# Shaping a minibinder against a CENP-V/GFA domain

This site on a CENP-V/GFA domain-containing protein posed a problem of mixed chemistry. Leucines, cysteines and aromatic rings lay among hydroxyls, charges and backbone groups, spread over helices, strands and loops. A binder had to cover greasy surface without stranding polar groups away from water.

Target sequence: MLEMSHVGSCLCNQVKFSVTNEINTVYHCHCSLCRKQTGTGANAATLVNKDKFEWLSGLELVRTYKKETGFTSSFCSQCGSPVPNLVGTTDFMWIPLGLLDKDIVVLKKLNFCIVSKSNWVNTVDADESYDELPTLNELNILFD

Starting minibinder, 63 residues: NPELTPEEQQAFQLDLQELALYAQFGVPPARRQALVDYMRDRYVNNAGLSEEELQAEVERALQ

In silico complex, binder last:
Amino acid sequence: MLEMSHVGSCLCNQVKFSVTNEINTVYHCHCSLCRKQTGTGANAATLVNKDKFEWLSGLELVRTYKKETGFTSSFCSQCGSPVPNLVGTTDFMWIPLGLLDKDIVVLKKLNFCIVSKSNWVNTVDADESYDELPTLNELNILFD
Amino acid sequence: NPELTPEEQQAFQLDLQELALYAQFGVPPARRQALVDYMRDRYVNNAGLSEEELQAEVERALQ
């Protein structure tokens, strides 16, 4: 049902996507890769199963940068917005919350990689904070 | 991998996914190496995987 869908778009509106799942758990990740990917003090995002994710338009504009360490960052080649990105070989799709067209109902807030937080960033009020990253099993439980 | 039991193969695949997750979220190199070292002990030293096979699968998971 489209009424259960969350739609997002890049800055130029050419790349569009949908998530056909509730988005109620969100996180801020403070690791250096997340900061450099977004150009901000933390990556404000959620994870969804890739089976609930669909590109609606503009996939031909999506480019992916890959570091030799295996980190990948997808972005709109027209406007530069970071866009959803498959998380390695997992079943998770990374969704930057700032691209969502409408507000969501947040029920659980998390901090990841809090030990890497920049000194100029205020800590986000969260239900749980992790020094680094939760395990894959914990992520599966948190973002089912 | 035919040299691991089905249970070992499943665990190995989950560990490979964990390794890929670490690469995406900037987990420190020491923690990544610790996972690889754990996998070597579990699957090479104490099961039927060769070192060459471990290295190939780790490389493939990070592509």
């Amino acid at each position: 049902m489209l009424e259960m869908s969350h739609v997002g778009s890049c800055l130029c509106n050419q790349v569009k996507f949908s998530v056909t799942n509730e988005i109620n758990t969100v996180y801020h990740c403070h690791c250096s890769l997340c900061r450099k990917q977004t150009g901000t003090g933390a990556n404000a995002a959620t994870l969804v199963n890739k089976d609930k994710f669909e590109w609606l338009s503009g996939l031909e504009l999506v480019r992916t940068y890959k570091k030799e360490t295996g980190f990948t960052s997808s972005f709109c080649s027209q406007c530069g917005s970071p866009v959803p990105n498959l998380v390695g070989t997992t079943d998770f799709m990374w969704i930057p919350l700032g691209l969502l067209d409408k507000d969501i109902v947040v029920l659980k807030k998390l901090n990841f990689c809090i030990v890497s937080k920049s000194n100029w960033v205020n800590t986000v009020d969260a239900d749980e904070s992790y020094d680094e990253l939760p395990t894959l099993n914990e992520l599966n439980i948190l973002f089912d | 991998n035919p040299e691991l039991t089905p249970e070992e193969q499943q665990a190995f695949q989950l560990d490979l996914q964990e390794l890929a997750l670490y690469a995406q979220f900037g987990v420190p190199p020491a923690r990544r190496q610790a996972l690889v070292d754990y996998m070597r002990d579990r699957y090479v030293n104490n099961a039927g995987l060769s070192e060459e096979e471990l290295q190939a699968e780790v490389e493939r998971a990070l592509q």

Every structure and outcome here was computed, and none was measured at the bench. Each candidate made one change to the binder and was compared with the running best. Residues belong to the binder unless marked as the target's.

## The end of helix 1 and its neighbours

The first candidate, p.Gly26Ser, replaced a glycine in the loop after helix 1 that only grazed target Leu33. The result was a large predicted gain in binding, and the change was carried forward. Ser26 rested against target Cys31 and hydrogen-bonded to target Ser32, while Phe25 traded target Tyr27 for target Cys31 and Cys34. Serine is less flexible than glycine, so it may have settled the loop as well as adding contacts.

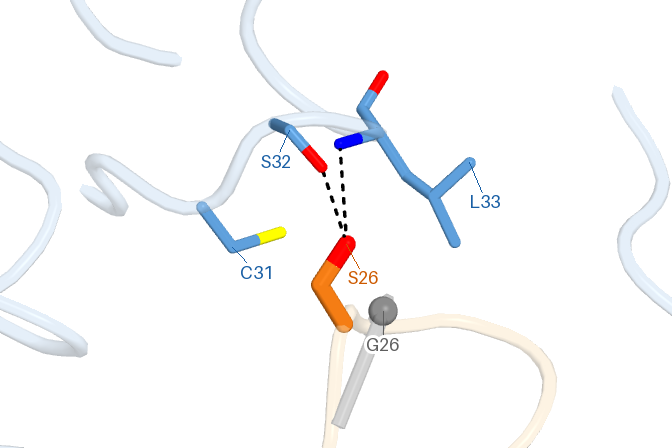
Close-up of p.Gly26Ser, with the old side chain in gray, the new one in orange, and target Cys31, Ser32 and Leu33 in blue. The close-ups each come from a single predicted structure, whose polar contacts are dashed; the discussion ignores those that don't recur across predictions.

Next door, p.Phe25Leu removed the ring that lay against target Cys29, Cys31, Cys34 and Leu133. Binding was predicted to weaken sharply. The binder could no longer be placed reliably, so its contacts were unknown, but leucine may have lacked the reach to span this patch.

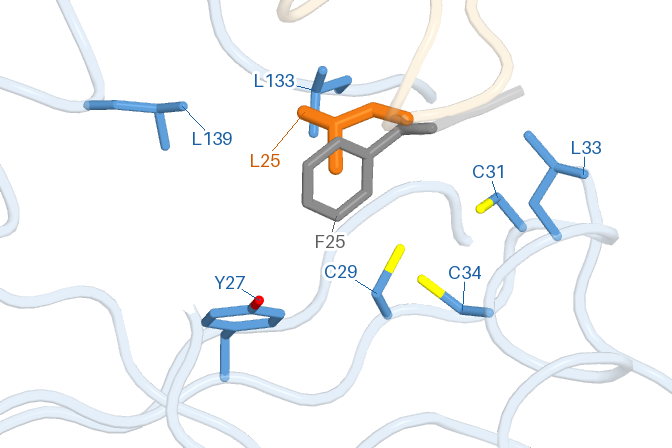
The p.Phe25Leu variant laid onto the earlier pose, near target Cys29, Cys31, Cys34 and Leu133.

In helix 2, p.Arg31Ala cut back an arginine that formed a salt bridge with target Glu132 and a hydrogen bond to the backbone of target Leu133. A large predicted loss followed, with no trustworthy bound arrangement. A methyl group can make neither interaction, which suggested that arginine anchored the binder to this target loop.

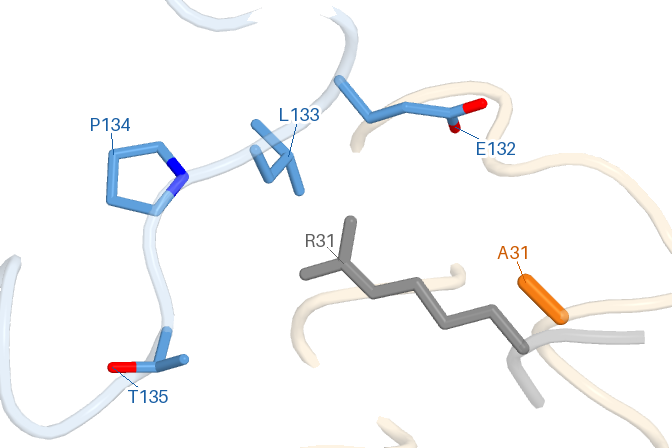
The p.Arg31Ala change beside target Glu132 and Leu133.

The candidate p.Gln24Met altered a helix 1 glutamine that touched target Phe71 and Val87 and hydrogen-bonded to the backbone and side chain of target Thr72. It was predicted to weaken binding greatly. Methionine kept the nonpolar contacts but not the hydrogen bonds, and Phe25 lost touch with target Cys31. Similar length apparently could not replace an amide that both donates and accepts hydrogen bonds.

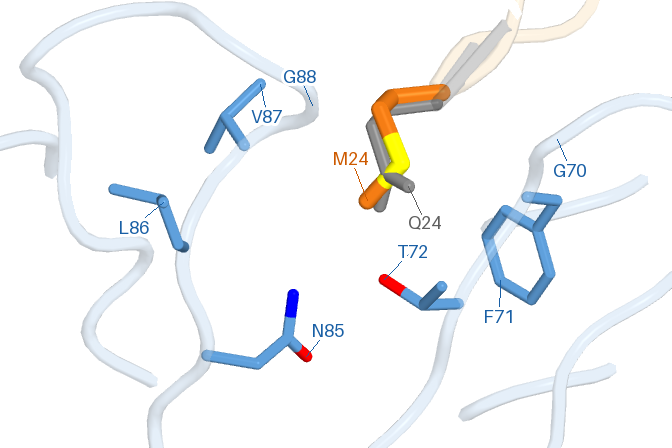
The p.Gln24Met change with target Phe71, Thr72 and Val87.

One residue earlier, p.Ala23Val enlarged a methyl group that sat against target Gly70. The predicted loss was large, and no dependable placement emerged. Valine branches at its beta carbon, next to the backbone, so it may have crowded the target or strained the helix.

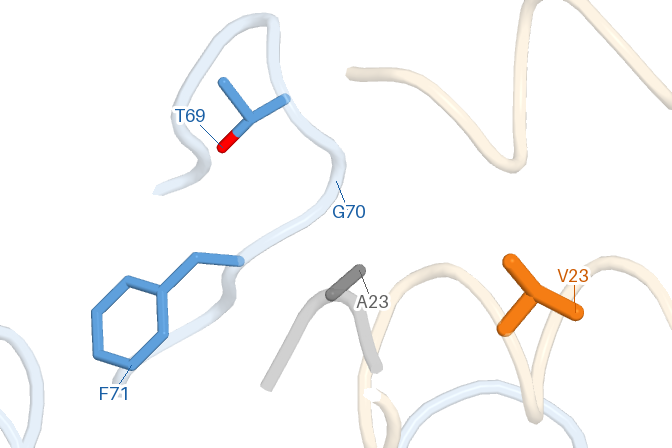
The p.Ala23Val variant overlaid on the earlier pose, beside target Thr69, Gly70 and Phe71.

With p.Ala23Asn, the same methyl facing target Gly70 gave way to a polar side chain. Predicted binding was essentially unchanged, and alanine stayed. Asn23 still met target Gly70 and added a hydrogen bond to the backbone of target Thr69, while Ser26 lost its bond to target Ser32. These effects may have cancelled, and size alone evidently did not explain valine's result.

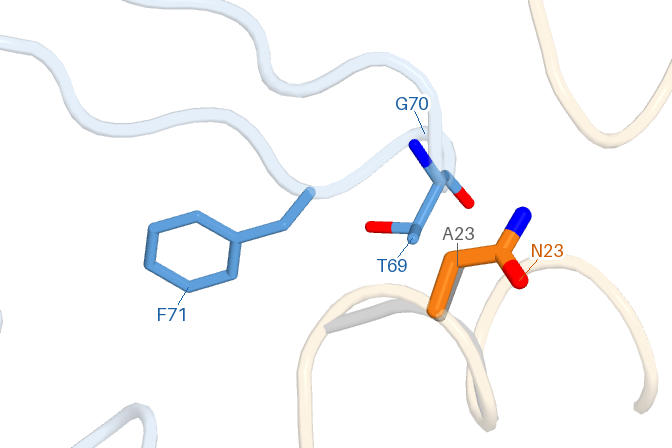
The p.Ala23Asn change next to target Thr69 and Gly70.

## Along helix 1 and into the loop

Further back along helix 1, p.Leu14Phe replaced a leucine that just brushed target Leu136. This was predicted to strengthen binding, and the candidate became the running best. Phe14 lay against target Leu136 and Asn137; elsewhere, Gln17 gained a hydrogen bond to the backbone of target Thr89, and Glu18 lost contact with target Thr135. The larger ring probably closed a gap to the target helix.

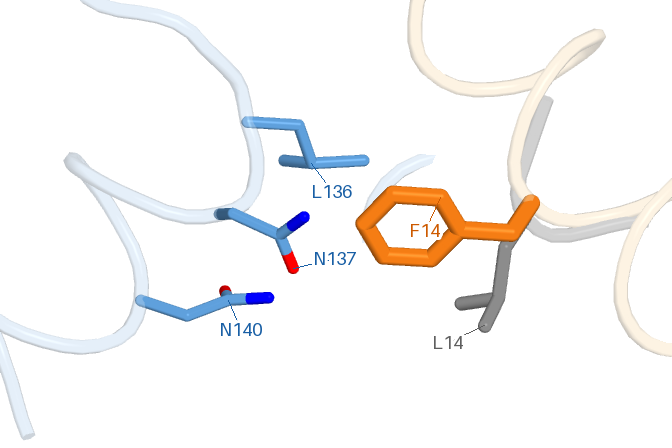
The p.Leu14Phe change facing target Leu136, Asn137 and Asn140.

The change p.Ser26Asp put a charge where serine now touched target Cys31 and Leu33 and hydrogen-bonded to target Ser32. Predicted binding held level, so serine was retained. Aspartate made the same contacts, suggesting that either short, oxygen-bearing side chain suited the spot. Ala20 came into contact with target Thr89, while Gln17 lost its hydrogen bond there.

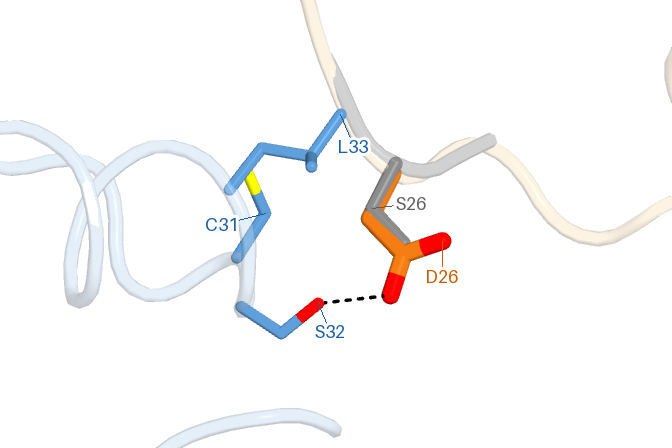
The p.Ser26Asp change with target Cys31, Ser32 and Leu33.

In p.Ala23Ile, isoleucine took the place of the alanine against target Gly70. The candidate showed a steep predicted loss and had no credible bound position. Isoleucine shares valine's beta branch and the tolerated asparagine does not, which pointed to branching as the likely difficulty.

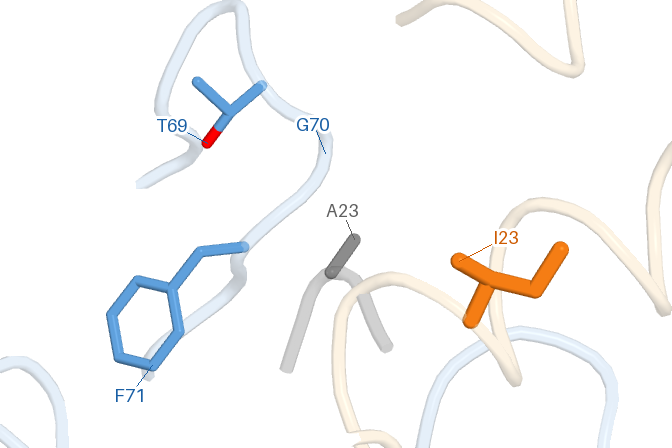
The p.Ala23Ile variant superimposed on the earlier pose, near target Thr69, Gly70 and Phe71.

The candidate p.Leu21Glu exchanged a helix 1 leucine that touched target Leu133, Leu136 and Leu139. Binding was predicted to weaken severely, and the complex could not be modelled with confidence. A carboxylate among these leucines would probably give up water without finding a polar partner.

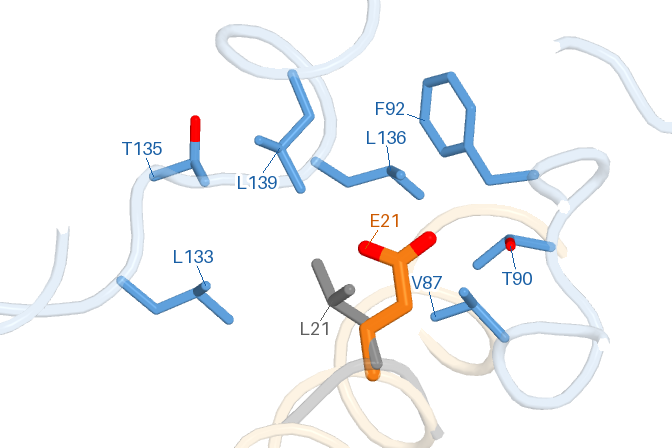
The p.Leu21Glu variant laid onto the earlier pose, among target Leu133, Leu136 and Leu139.

With p.Gln24Phe, a ring replaced the amide that bonded to target Thr72 beside target Phe71 and Val87. A large predicted loss resulted, leaving the binder's position uncertain. Like methionine, phenylalanine could not supply the hydrogen bonds, and its bulk may have added to the cost.

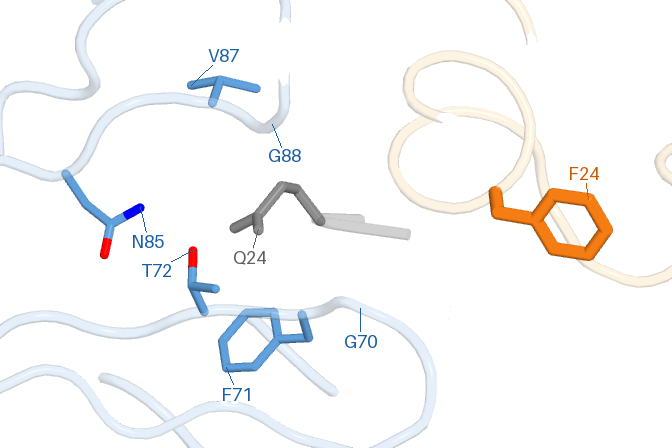
The p.Gln24Phe variant set on the earlier pose, with target Phe71, Thr72 and Val87.

The change p.Phe25Val shortened the loop residue that met target Cys29, Cys31, Cys34 and Leu133. It was predicted to weaken binding substantially. Valine reached only target Cys31 and Leu133, consistent with a side chain too small for the patch. Gln17 also lost its bond to target Thr89. A new Ala20 contact with that threonine and a Gln24 hydrogen bond to the backbone of target Gly70 apparently did not compensate.

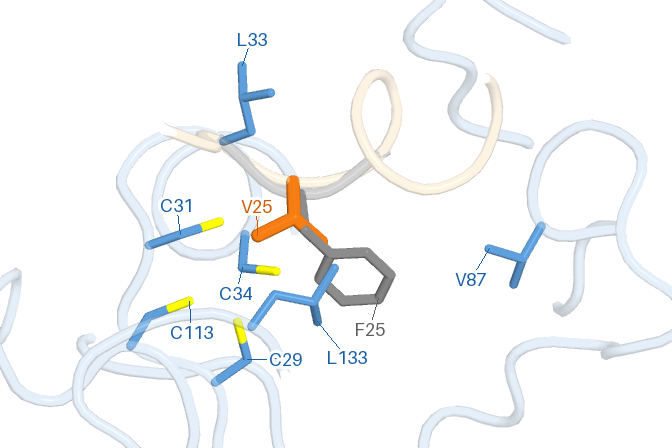
The p.Phe25Val change amid target Cys29, Cys31, Cys34 and Leu133.

In helix 1, p.Tyr22Ile replaced a tyrosine with only a glancing contact to target Leu133. The outcome was a predicted loss. Ile22 made no lasting target contact and Gln17 came away from target Thr89, although Ala20 met that residue and Glu18 regained target Thr135. Tyrosine may have helped indirectly, by positioning the helix.

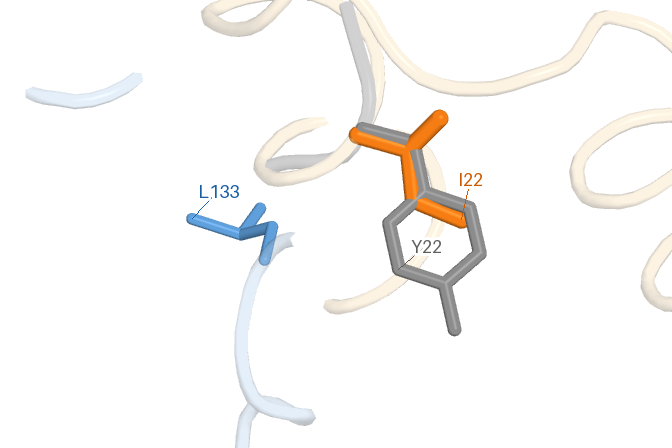
The p.Tyr22Ile change near target Leu133.

The candidate p.Tyr22Trp put a larger ring in place of the same tyrosine at the fringe of target Leu133. It too was predicted to weaken binding. Tryptophan only skimmed target Leu133 and Pro134, Glu18 regained target Thr135, and Gln17 lost its bond to target Thr89. That bond had also vanished at no net cost with p.Ser26Asp, so the contacts did not fully explain the preference for tyrosine.

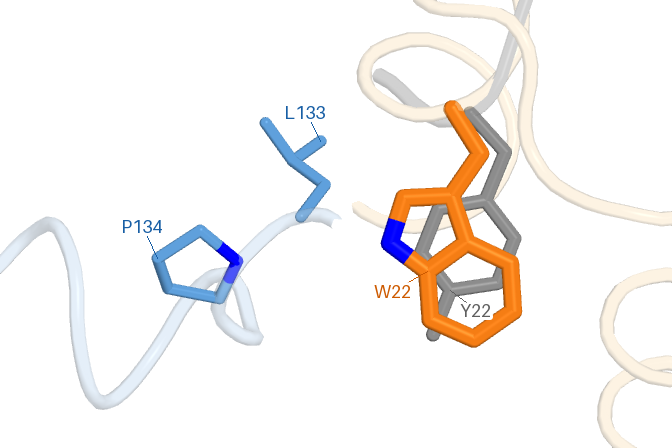
The p.Tyr22Trp change beside target Leu133 and Pro134.

With p.Gln24Gly, the side chain that touched target Phe71 and Val87 and bonded to target Thr72 was removed altogether. The predicted loss was large, with no reliable model of the complex. Glycine may also have loosened the helix, but the missing amide was common to every replacement here.

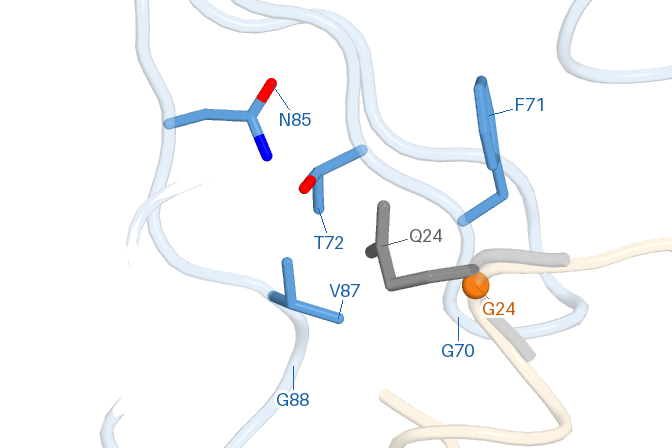
The p.Gln24Gly variant overlaid on the earlier pose, by target Phe71, Thr72 and Val87.

The change p.Phe25Ile offered a branched hydrocarbon in place of the ring against target Cys29, Cys31, Cys34 and Leu133. Binding was predicted to weaken greatly, and no convincing placement was found. Together with leucine and valine, this suggested that the patch needed the ring's size or flat shape as well as its hydrophobicity.

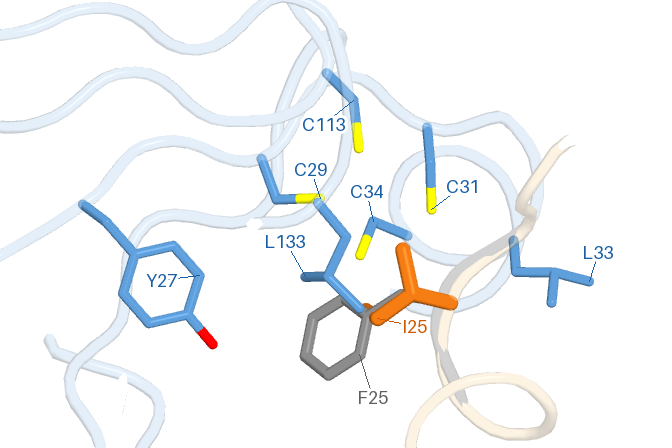
The p.Phe25Ile variant set on the earlier pose, near target Cys29, Cys31, Cys34 and Leu133.

## Helix 3, behind the contact surface

The candidate p.Val58Ile added a carbon to a helix 3 valine that had no persistent contact with the target. It brought a predicted gain and was kept. Ile58 made no regular target contact either, so the interface did not explain the result. Better packing within the binder was one possibility.

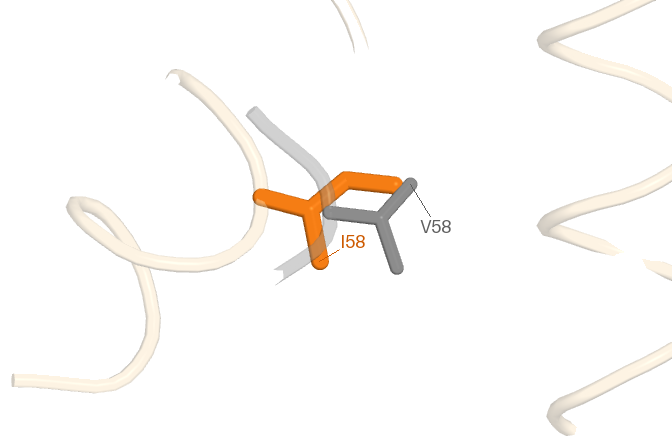
The p.Val58Ile change, with no target residue near enough to draw.

## The whole interface

The overall best design carried p.Leu14Phe + p.Gly26Ser + p.Val58Ile. It showed a large predicted gain over the start, and its interface was modelled with confidence.

Final sequence: NPELTPEEQQAFQFDLQELALYAQFSVPPARRQALVDYMRDRYVNNAGLSEEELQAEIERALQ

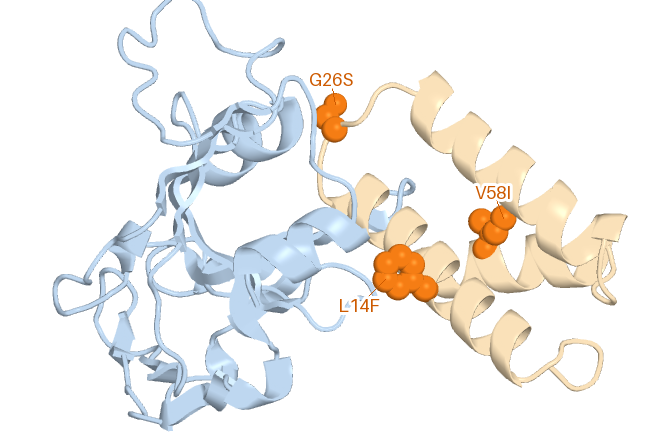
The final complex, with the target in pale blue, the binder in pale orange and the side chains that differ from the start as orange spheres.

The predictions favored an interface centred on the end of helix 1 and the stretch after it. Its nonpolar anchors were Leu21 among target Leu133, Leu136 and Leu139, and the Phe25 ring across the target's cysteines. Its polar anchors were the Gln24 amide at target Thr72 and the positive charge of Arg31 at target Glu132.

Around these, the predictions preferred a short polar residue at binder position 26 (serine or aspartate) and phenylalanine at 14 to reach target Leu136 and Asn137. They accepted alanine or asparagine at 23 and, for less clear reasons, favored tyrosine at 22 and isoleucine at 58. They argued against beta branching at 23, a negative charge at 21, smaller aliphatic side chains at 25, and giving up the hydrogen-bonding groups at 24 or 31.